# A nanobody against the ATP synthase epsilon subunit

Target, F0F1 ATP synthase subunit epsilon from Bacteroidota: MKPYLFLQIISPEKTLFKGNVTVVRFPGKKAPFVVLKDHAPIMSLLEQGVISFEGEFGKKNIPVTGGFVQVKKNRVYACIDPIISDV

Starting nanobody (VHH): QWQLVESGGGLVQAGGSLRLSCTASGFTFSTHWMAWYRQTAGNEREWVAFIFPKGNTIYAKSVKGRFTISRDNAKNTVYLQMNSLKPEDTAVYYCATIDVSGSPDGLTDYWGQGTPVTVSS

Predicted starting complex, target first:
């Protein structure tokens, strides 16, 4: 009855999100792709774009300049490039 | 206290242009990415554009090539230049950012009060 994935999005500075989601969309280097419950294992590089995800909290969007994502056993771990810039 | 105040909305003819502004206070503007979202009646807010601290940008497909997001860190201000406006661009436009200094389990979204834009045919 729980169609949830566990999503964790981290950067070198901090964890940006962790929690249950029903869907997450990634800006994959080859093409955008969508992860739902029971998605096959995948590792993908990310290009500049937006990670979009939804859960009981609603919709959230995180802009990224790059990173990578690993999906396995309904767990999704995204490591993104730094979000804070020194001037 | 974090504040975002939008301005520059109004009524404009299709094909026209409008420039929105958003002044921020209460946080270190120069280190945060900023966003414009919009909301049509009866729908969820949707992102329009993002700008990173270093100035690189991301646009929604529906506005790419017509809209330009920019920032002025000295004025704590983010802009949205909207050209070649269409009736479907009619919405309330919101400036937004996310507090990344908070709890590790979530993002706290901050929004302005919005500035309405109406594009007549």
């Amino acid at each position: 009855m729980k169609p949830y994935l566990f999503l964790q999005i981290i950067s070198p500075e901090k964890t940006l999100f962790k929690g249950n989601v029903t869907v997450v969309r990634f800006p994959g280097k080859k093409a955008p792709f969508v992860v739902l419950k029971d998605h096959a294992p995948i590792m993908s590089l990310l290009e500049q774009g937006v990670i979009s995800f939804e859960g009981e909290f609603g919709k959230k969007n995180i802009p990224v300049t790059g990173g990578f994502v690993q999906v396995k056993k309904n767990r999704v771990y995204a490591c993104i490039d730094p979000i804070i810039s020194d001037v | 206290q974090w504040q975002l105040v939008e301005s520059g909305g109004g009524l404009v003819q299709a094909g026209g242009s409008l420039r929105l502004s958003c002044t921020a206070s209460g946080f270190t503007f120069s280190t945060h990415w900023m966003a414009w979202y919009r909301q049509t009646a009866g729908n969820e807010r949707e992102w329009v554009a993002f700008i990173f601290p270093k100035g690189n940008t991301i646009y929604a497909k529906s506005v790419k090539g017509r809209f330009t997001i920019s920032r002025d860190n000295a004025k704590n201000t983010v802009y949205l230049q909207m050209n070649s406006l269409k009736p479907e661009d009619t919405a309330v436009y919101y400036c937004a950012t996310i507090d990344v200094s908070g709890s590790p389990d979530g993002l706290t979204d901050y929004w302005g009060q919005g500035t309405p834009v109406t594009v007549s045919s």

The site centred on the target's strand from Lys60 to Val64. The nanobody's framework, CDR1 and CDR2 gathered around target Val50 and Pro63, while CDR3 reached target Lys14, Leu16 and Lys60. Numbering is sequential along each chain, not by an antibody scheme. All structures and binding outcomes were computed, and none was measured.

## The CDR2 edge and the middle of CDR3

The first candidate, p.Lys54Thr with p.Pro104Trp, was predicted to impair binding severely. In the starting design, CDR2's Lys54 lay against target Ser85, and CDR3's Pro104 grazed target Phe17 and Lys18. The candidate had no reliable modelled pose, and neither substitution could be singled out.

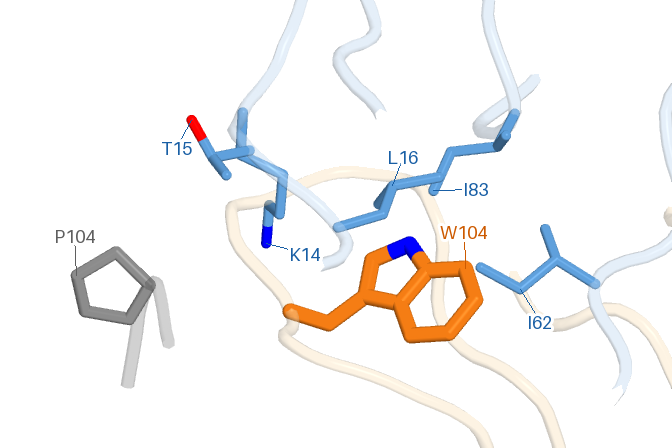
Here p.Pro104Trp is overlaid on the earlier pose, with the old side chain gray, the new one orange and target residues, including Lys14, Thr15 and Leu16, blue. In every panel, a dashed line is a polar contact in that particular model; the text counts only contacts that most of the models share.

Pairing p.Lys54Ala with p.Thr57Ser made binding far less likely, by the model, and left the pose uncertain. Thr57 had hydrogen-bonded to target Gln48 through its backbone, which serine could also do. Suspicion therefore fell on shortening Lys54, although that was not tested alone.

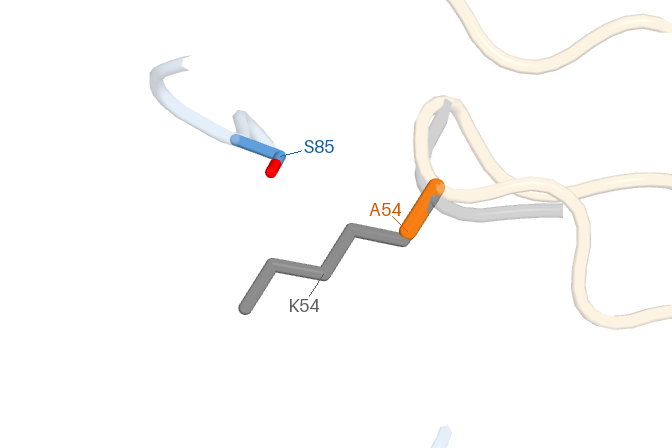
The p.Lys54Ala substitution is overlaid on the earlier pose beside target Ser85.

On its own, p.Gly106Gln in CDR3 was predicted to improve binding greatly, and it became the current lead. Gly106 had brushed target Leu16, while glutamine made no lasting contact. However, nearby Pro104 now packed against target Thr15 and Lys18 and formed a backbone-to-backbone hydrogen bond with the latter. Replacing flexible glycine may have favored a loop shape that fitted this strand.

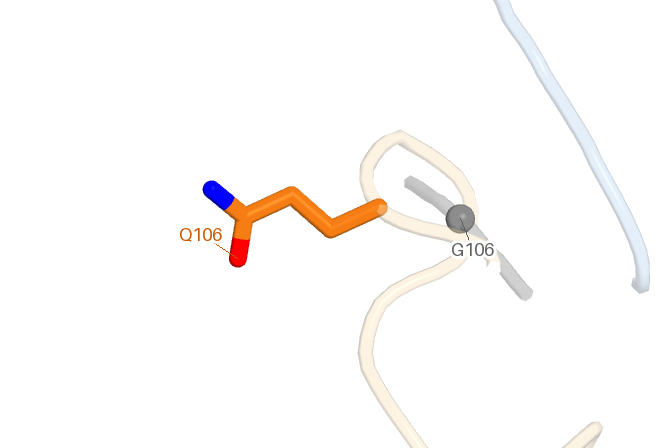
The p.Gly106Gln substitution is shown with no target residue near enough to draw.

With p.Pro104Ile and p.Asp109Trp, predicted binding fell far below the current lead's. No dependable pose emerged. The pair removed both the proline ring resting on target Thr15, Phe17 and Lys18 and CDR3's salt bridge to target Lys60, and either loss could have mattered.

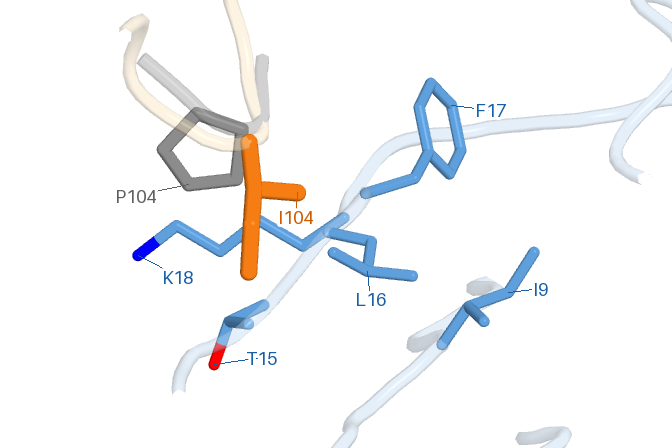
The p.Pro104Ile substitution is overlaid on the earlier pose near target Thr15, Phe17 and Lys18.

## CDR2 around target Pro63

The candidate carrying p.Phe52Leu and p.Gly102Ser was much less likely to bind, by the model. Phe52 had spanned target Pro63, Val64 and Thr65, whereas the smaller leucine reached only Pro63. In CDR3, serine lost glycine's faint contact with target Lys14. The pose shifted, removing the packing of binder Ile58 on target Val50 and of binder Pro104 on target Lys18.

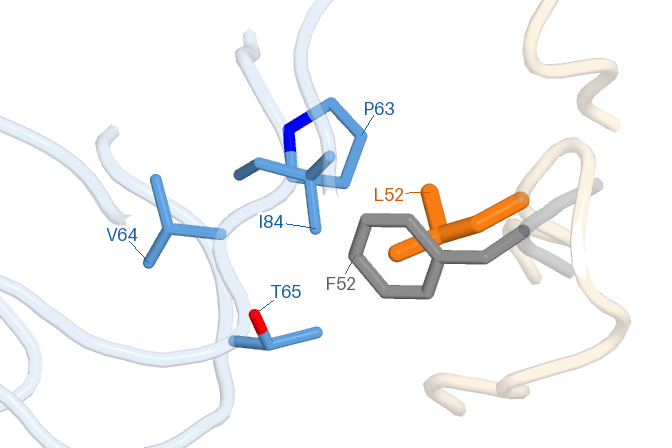
The p.Phe52Leu substitution is shown with target Pro63, Val64, Thr65 and Ile84.

Combining p.Phe52Tyr with p.Pro104Ser was predicted to weaken binding sharply. Tyrosine added a hydroxyl to the ring over target Pro63, and serine removed proline's rigidity beside target Lys18. Without a trustworthy pose, both remained possible causes.

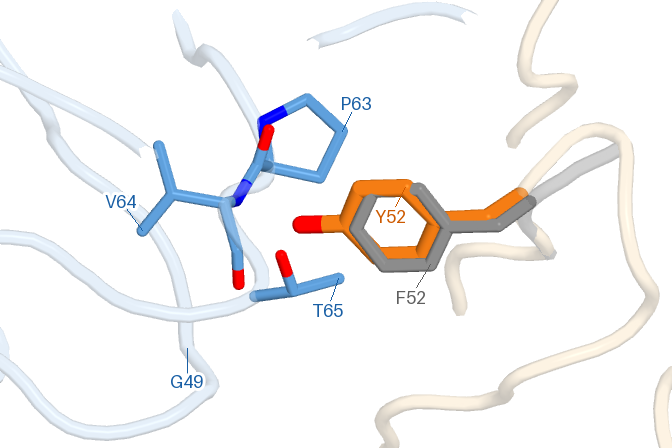
The p.Phe52Tyr substitution is overlaid on the earlier pose near target Pro63, Val64 and Thr65.

Together, p.Lys54Trp and p.Ile98Gln brought a large predicted loss of binding. In the current lead, Lys54 lay against target Ser85 and Val87, and CDR3's Ile98 scarcely reached target Asn61. A bulky indole may have fitted poorly by the target's tail, but the complex could not be modelled with confidence.

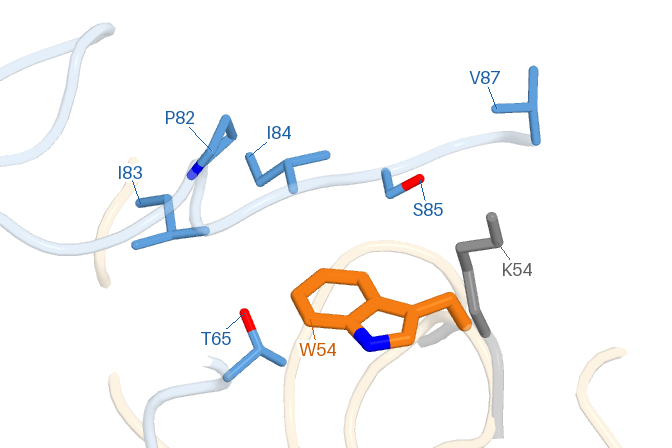
The p.Lys54Trp substitution is overlaid on the earlier pose near target Ile83, Ser85 and Val87.

## CDR3 and CDR1 along the target's strands

The pairing of p.Ile98Gln with p.Val100Phe was predicted to improve binding, and both were carried forward. Glutamine's amide turned a marginal contact into a hydrogen bond with the backbone of target Asn61. Phe100 kept valine's backbone hydrogen bond to target Lys14 and its packing on target Ile83, while binder Leu107 gained packing on target Lys60. The new bond was a plausible, unisolated contributor. Gln98's presence here also pointed to Trp54 as the previous candidate's likelier problem.

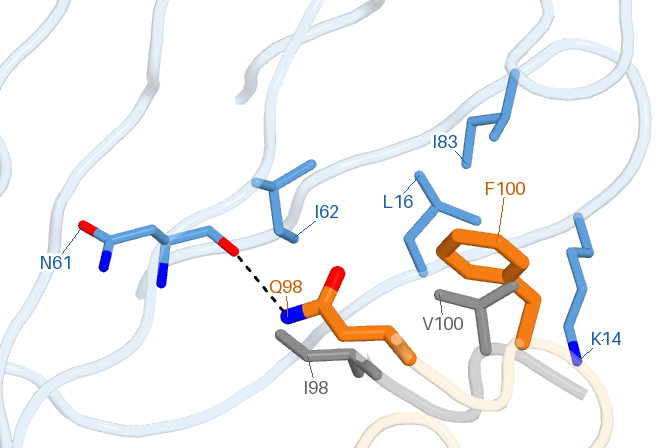
The p.Val100Phe and p.Ile98Gln substitutions are shown with target Lys14, Leu16, Asn61, Ile62 and Ile83.

Adding p.Trp33Val and p.Leu107Val made binding more likely, by the model, and this candidate became the current lead. CDR1's position 33 traded contact with target Pro63 for target Ile83. Val107 gave up leucine's packing on target Lys60 but kept the backbone hydrogen bond to it, along with contacts to target Phe17 and Ile62. Binder Phe100 gained packing on target Ile62, so the smaller side chains may have let the hydrophobic surfaces settle together.

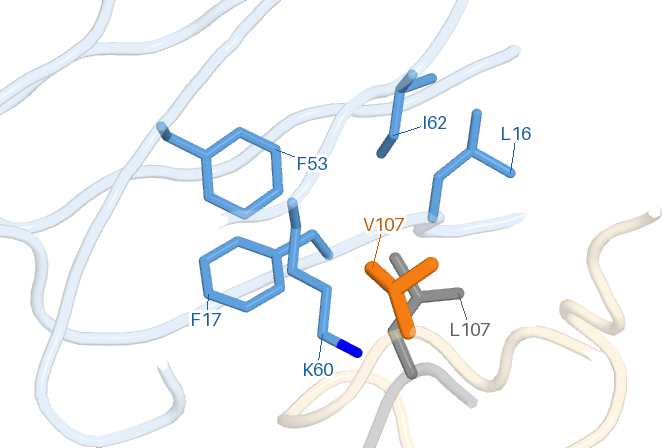
The p.Leu107Val substitution is shown with target Leu16, Phe17, Phe53, Lys60 and Ile62.

Introducing p.Phe100Met with p.Asp109Lys was predicted to impair binding heavily, and gave no credible pose. Phe100 had covered target Lys14, Leu16 and Ile62, and Asp109 had paired with target Lys60. Reversing the charge probably replaced attraction with repulsion, though losing the ring may also have contributed.

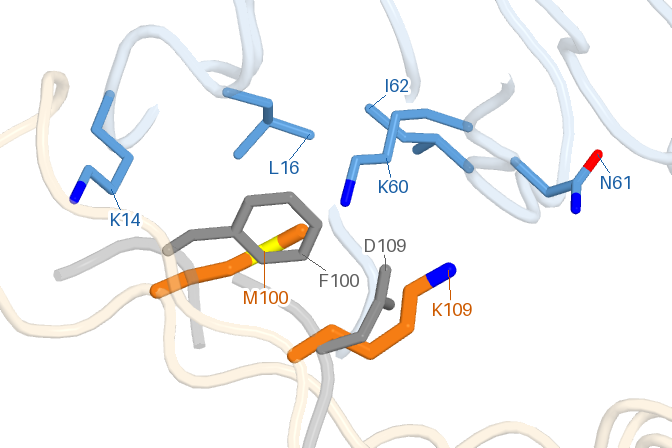
The p.Phe100Met and p.Asp109Lys substitutions are overlaid on the earlier pose near target Lys14, Leu16, Lys60 and Ile62.

The CDR3 pair p.Asp105Tyr and p.Gln106Leu left predicted binding about the same and was not kept. Both positions had made only glancing contacts. Tyr105 now lay against target Phe17, Glu56 and Phe57, hydrogen-bonding to Glu56, and Leu106 covered target Thr15, Leu16 and Phe17. Losses elsewhere may have offset this: Phe100's bond to target Lys14, Pro104's packing on target Thr15 and Val107's on target Phe17.

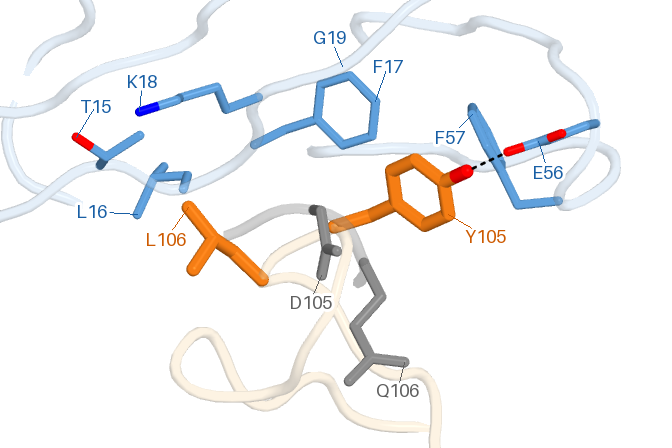
The p.Asp105Tyr and p.Gln106Leu substitutions are shown with target Thr15 through Gly19, Glu56 and Phe57.

## The hydrophobic centre and its polar rim

With p.Phe52Glu and p.Ser101Gly, the nanobody was far less likely to bind, by the model, and could not be placed reliably. Glutamate put a charge where a ring had covered target Pro63 and Val64, probably a poor match. Ser101 had only skimmed target Lys14, but glycine could have loosened CDR3.

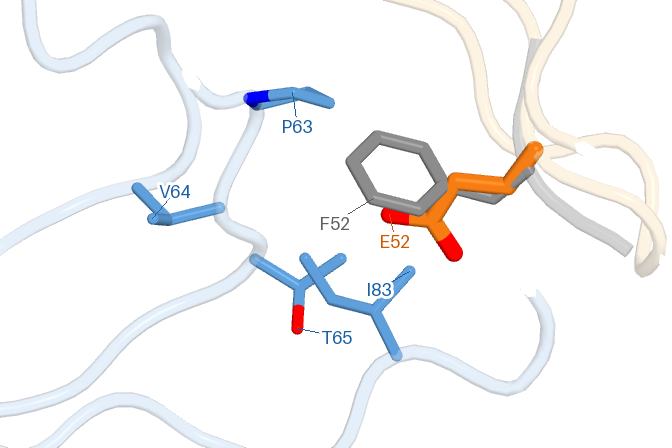
The p.Phe52Glu substitution is shown with target Pro63, Val64, Thr65 and Ile83.

The combination of p.Pro53Val and p.Phe100Tyr was predicted to impair binding. In CDR2, valine lost proline's slight contact with target Ile83. Tyr100 still lay against target Lys14 and Leu16, but lacked the backbone bond and the packing on target Ile62. Binder Val33 and Val107 also lost target Ile83 and Phe17, respectively. Either the added hydroxyl or an altered CDR2 turn could have been responsible.

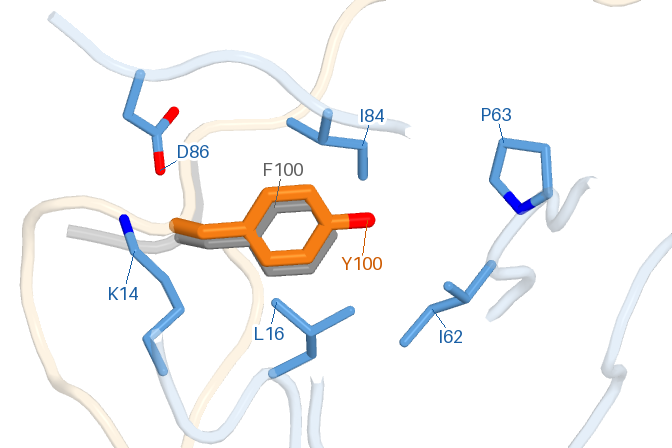
The p.Phe100Tyr substitution is shown with target residues including Lys14, Leu16 and Ile62.

Alone, p.Asp109Ala made binding less likely, by the model. Alanine could not form the salt bridge to target Lys60 and found no other stable contact, while binder Val33 lost target Ile83. This was the most direct evidence for keeping the acid.

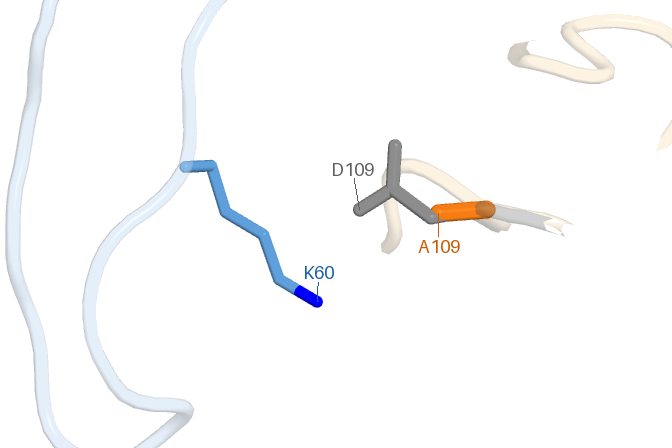
The p.Asp109Ala substitution is shown with target Lys60.

The single substitution p.Phe100His left predicted binding essentially unchanged, so the current lead stayed. Histidine packed against target Leu16 and Ile62 but lost both the packing and the backbone bond with target Lys14. A ring over the two aliphatic residues seemed sufficient.

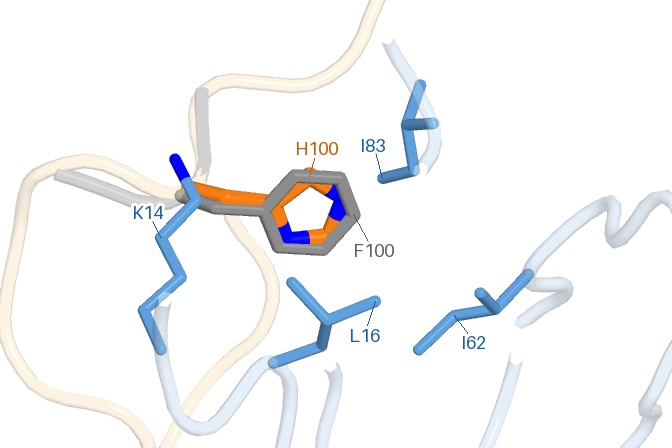
The p.Phe100His substitution is shown with target Lys14, Leu16, Ile62 and Ile83.

Tried again on the current lead, p.Phe52Leu with p.Gly102Ser made little difference to predicted binding and was not adopted. Leu52 kept target Pro63 and exchanged target Val64 and Thr65 for Ile83, while Ser102 again had no stable partner. Binder Pro53 and Asn56 gained target Ser85 and Thr65, respectively, and binder Asp105 formed a backbone-to-backbone bond with target Lys18. These gains may have balanced lost packing by binder Val33, Ile58 and Pro104. The pair's effect evidently depended on the surrounding sequence.

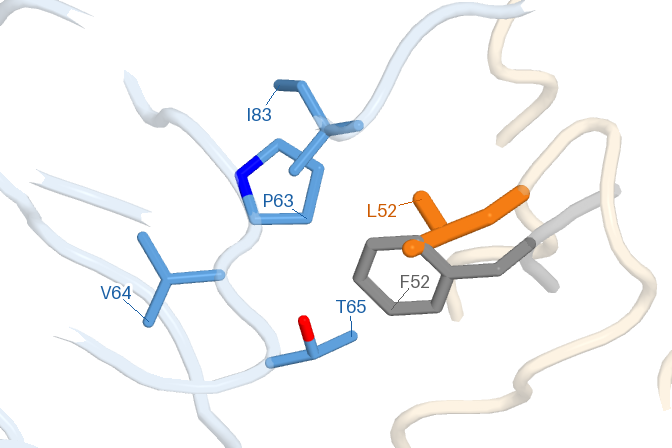
The p.Phe52Leu substitution is shown with target Pro63, Val64, Thr65 and Ile83.

The CDR2 candidate with p.Lys54Arg and p.Thr57Leu was about as likely to bind as the current lead, by the model, and did not replace it. Lys54 by then had no persistent contact, whereas arginine reached target Ser85 and formed a salt bridge with target Asp86. Leu57 preserved the backbone bond to target Gln48, and binder Asn56 gained packing on target Thr65. The contacts did not explain the lack of benefit.

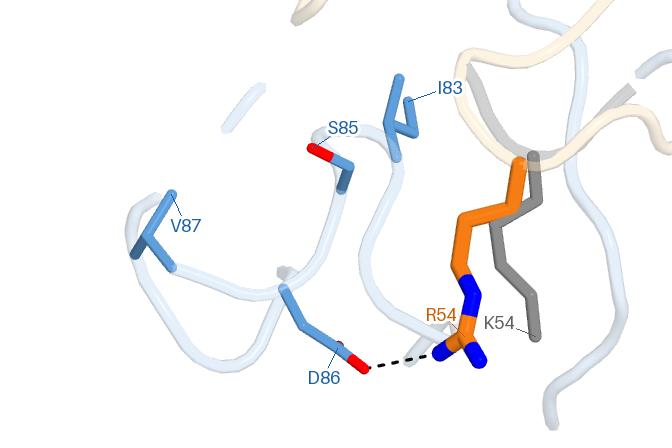
The p.Lys54Arg substitution is shown with target Ile83, Ser85, Asp86 and Val87.

## The whole interface

The best design overall: QWQLVESGGGLVQAGGSLRLSCTASGFTFSTHVMAWYRQTAGNEREWVAFIFPKGNTIYAKSVKGRFTISRDNAKNTVYLQMNSLKPEDTAVYYCATQDFSGSPDQVTDYWGQGTPVTVSS

It carried p.Trp33Val, p.Ile98Gln, p.Val100Phe, p.Gly106Gln and p.Leu107Val. Its interface was modelled confidently, and it was predicted to be far more likely to bind than the starting nanobody.

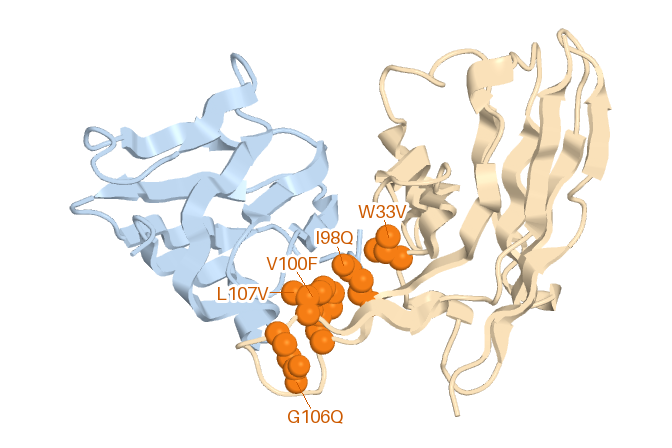
The final complex shows the target in pale blue and the binder in pale orange, with side chains changed from the start as orange spheres.

The predictions favored hydrophobic cover over target Val50 and Pro63, supplied by binder Trp47, Phe50, Phe52 and Ile58. They also favored compact valines at binder positions 33 and 107, tested together, and phenylalanine or histidine at 100 over target Leu16 and Ile62. Around this core, binder Tyr37 and Gln98 hydrogen-bonded to target Asn61, binder Asn56 and the backbone of 57 bonded to target Gln48, and an acid at 109 met target Lys60. Glutamine was preferred to glycine at binder position 106, apparently helping Pro104 sit against the target's strand.

The predictions argued most clearly against removing the binder's Asp109. Less certainly, because these came in pairs, they disfavored replacing its Pro104, a charge at 52, and small residues or tryptophan at 54, where lysine or arginine was tolerated. Extra contacts at the rim did not reliably improve predicted binding.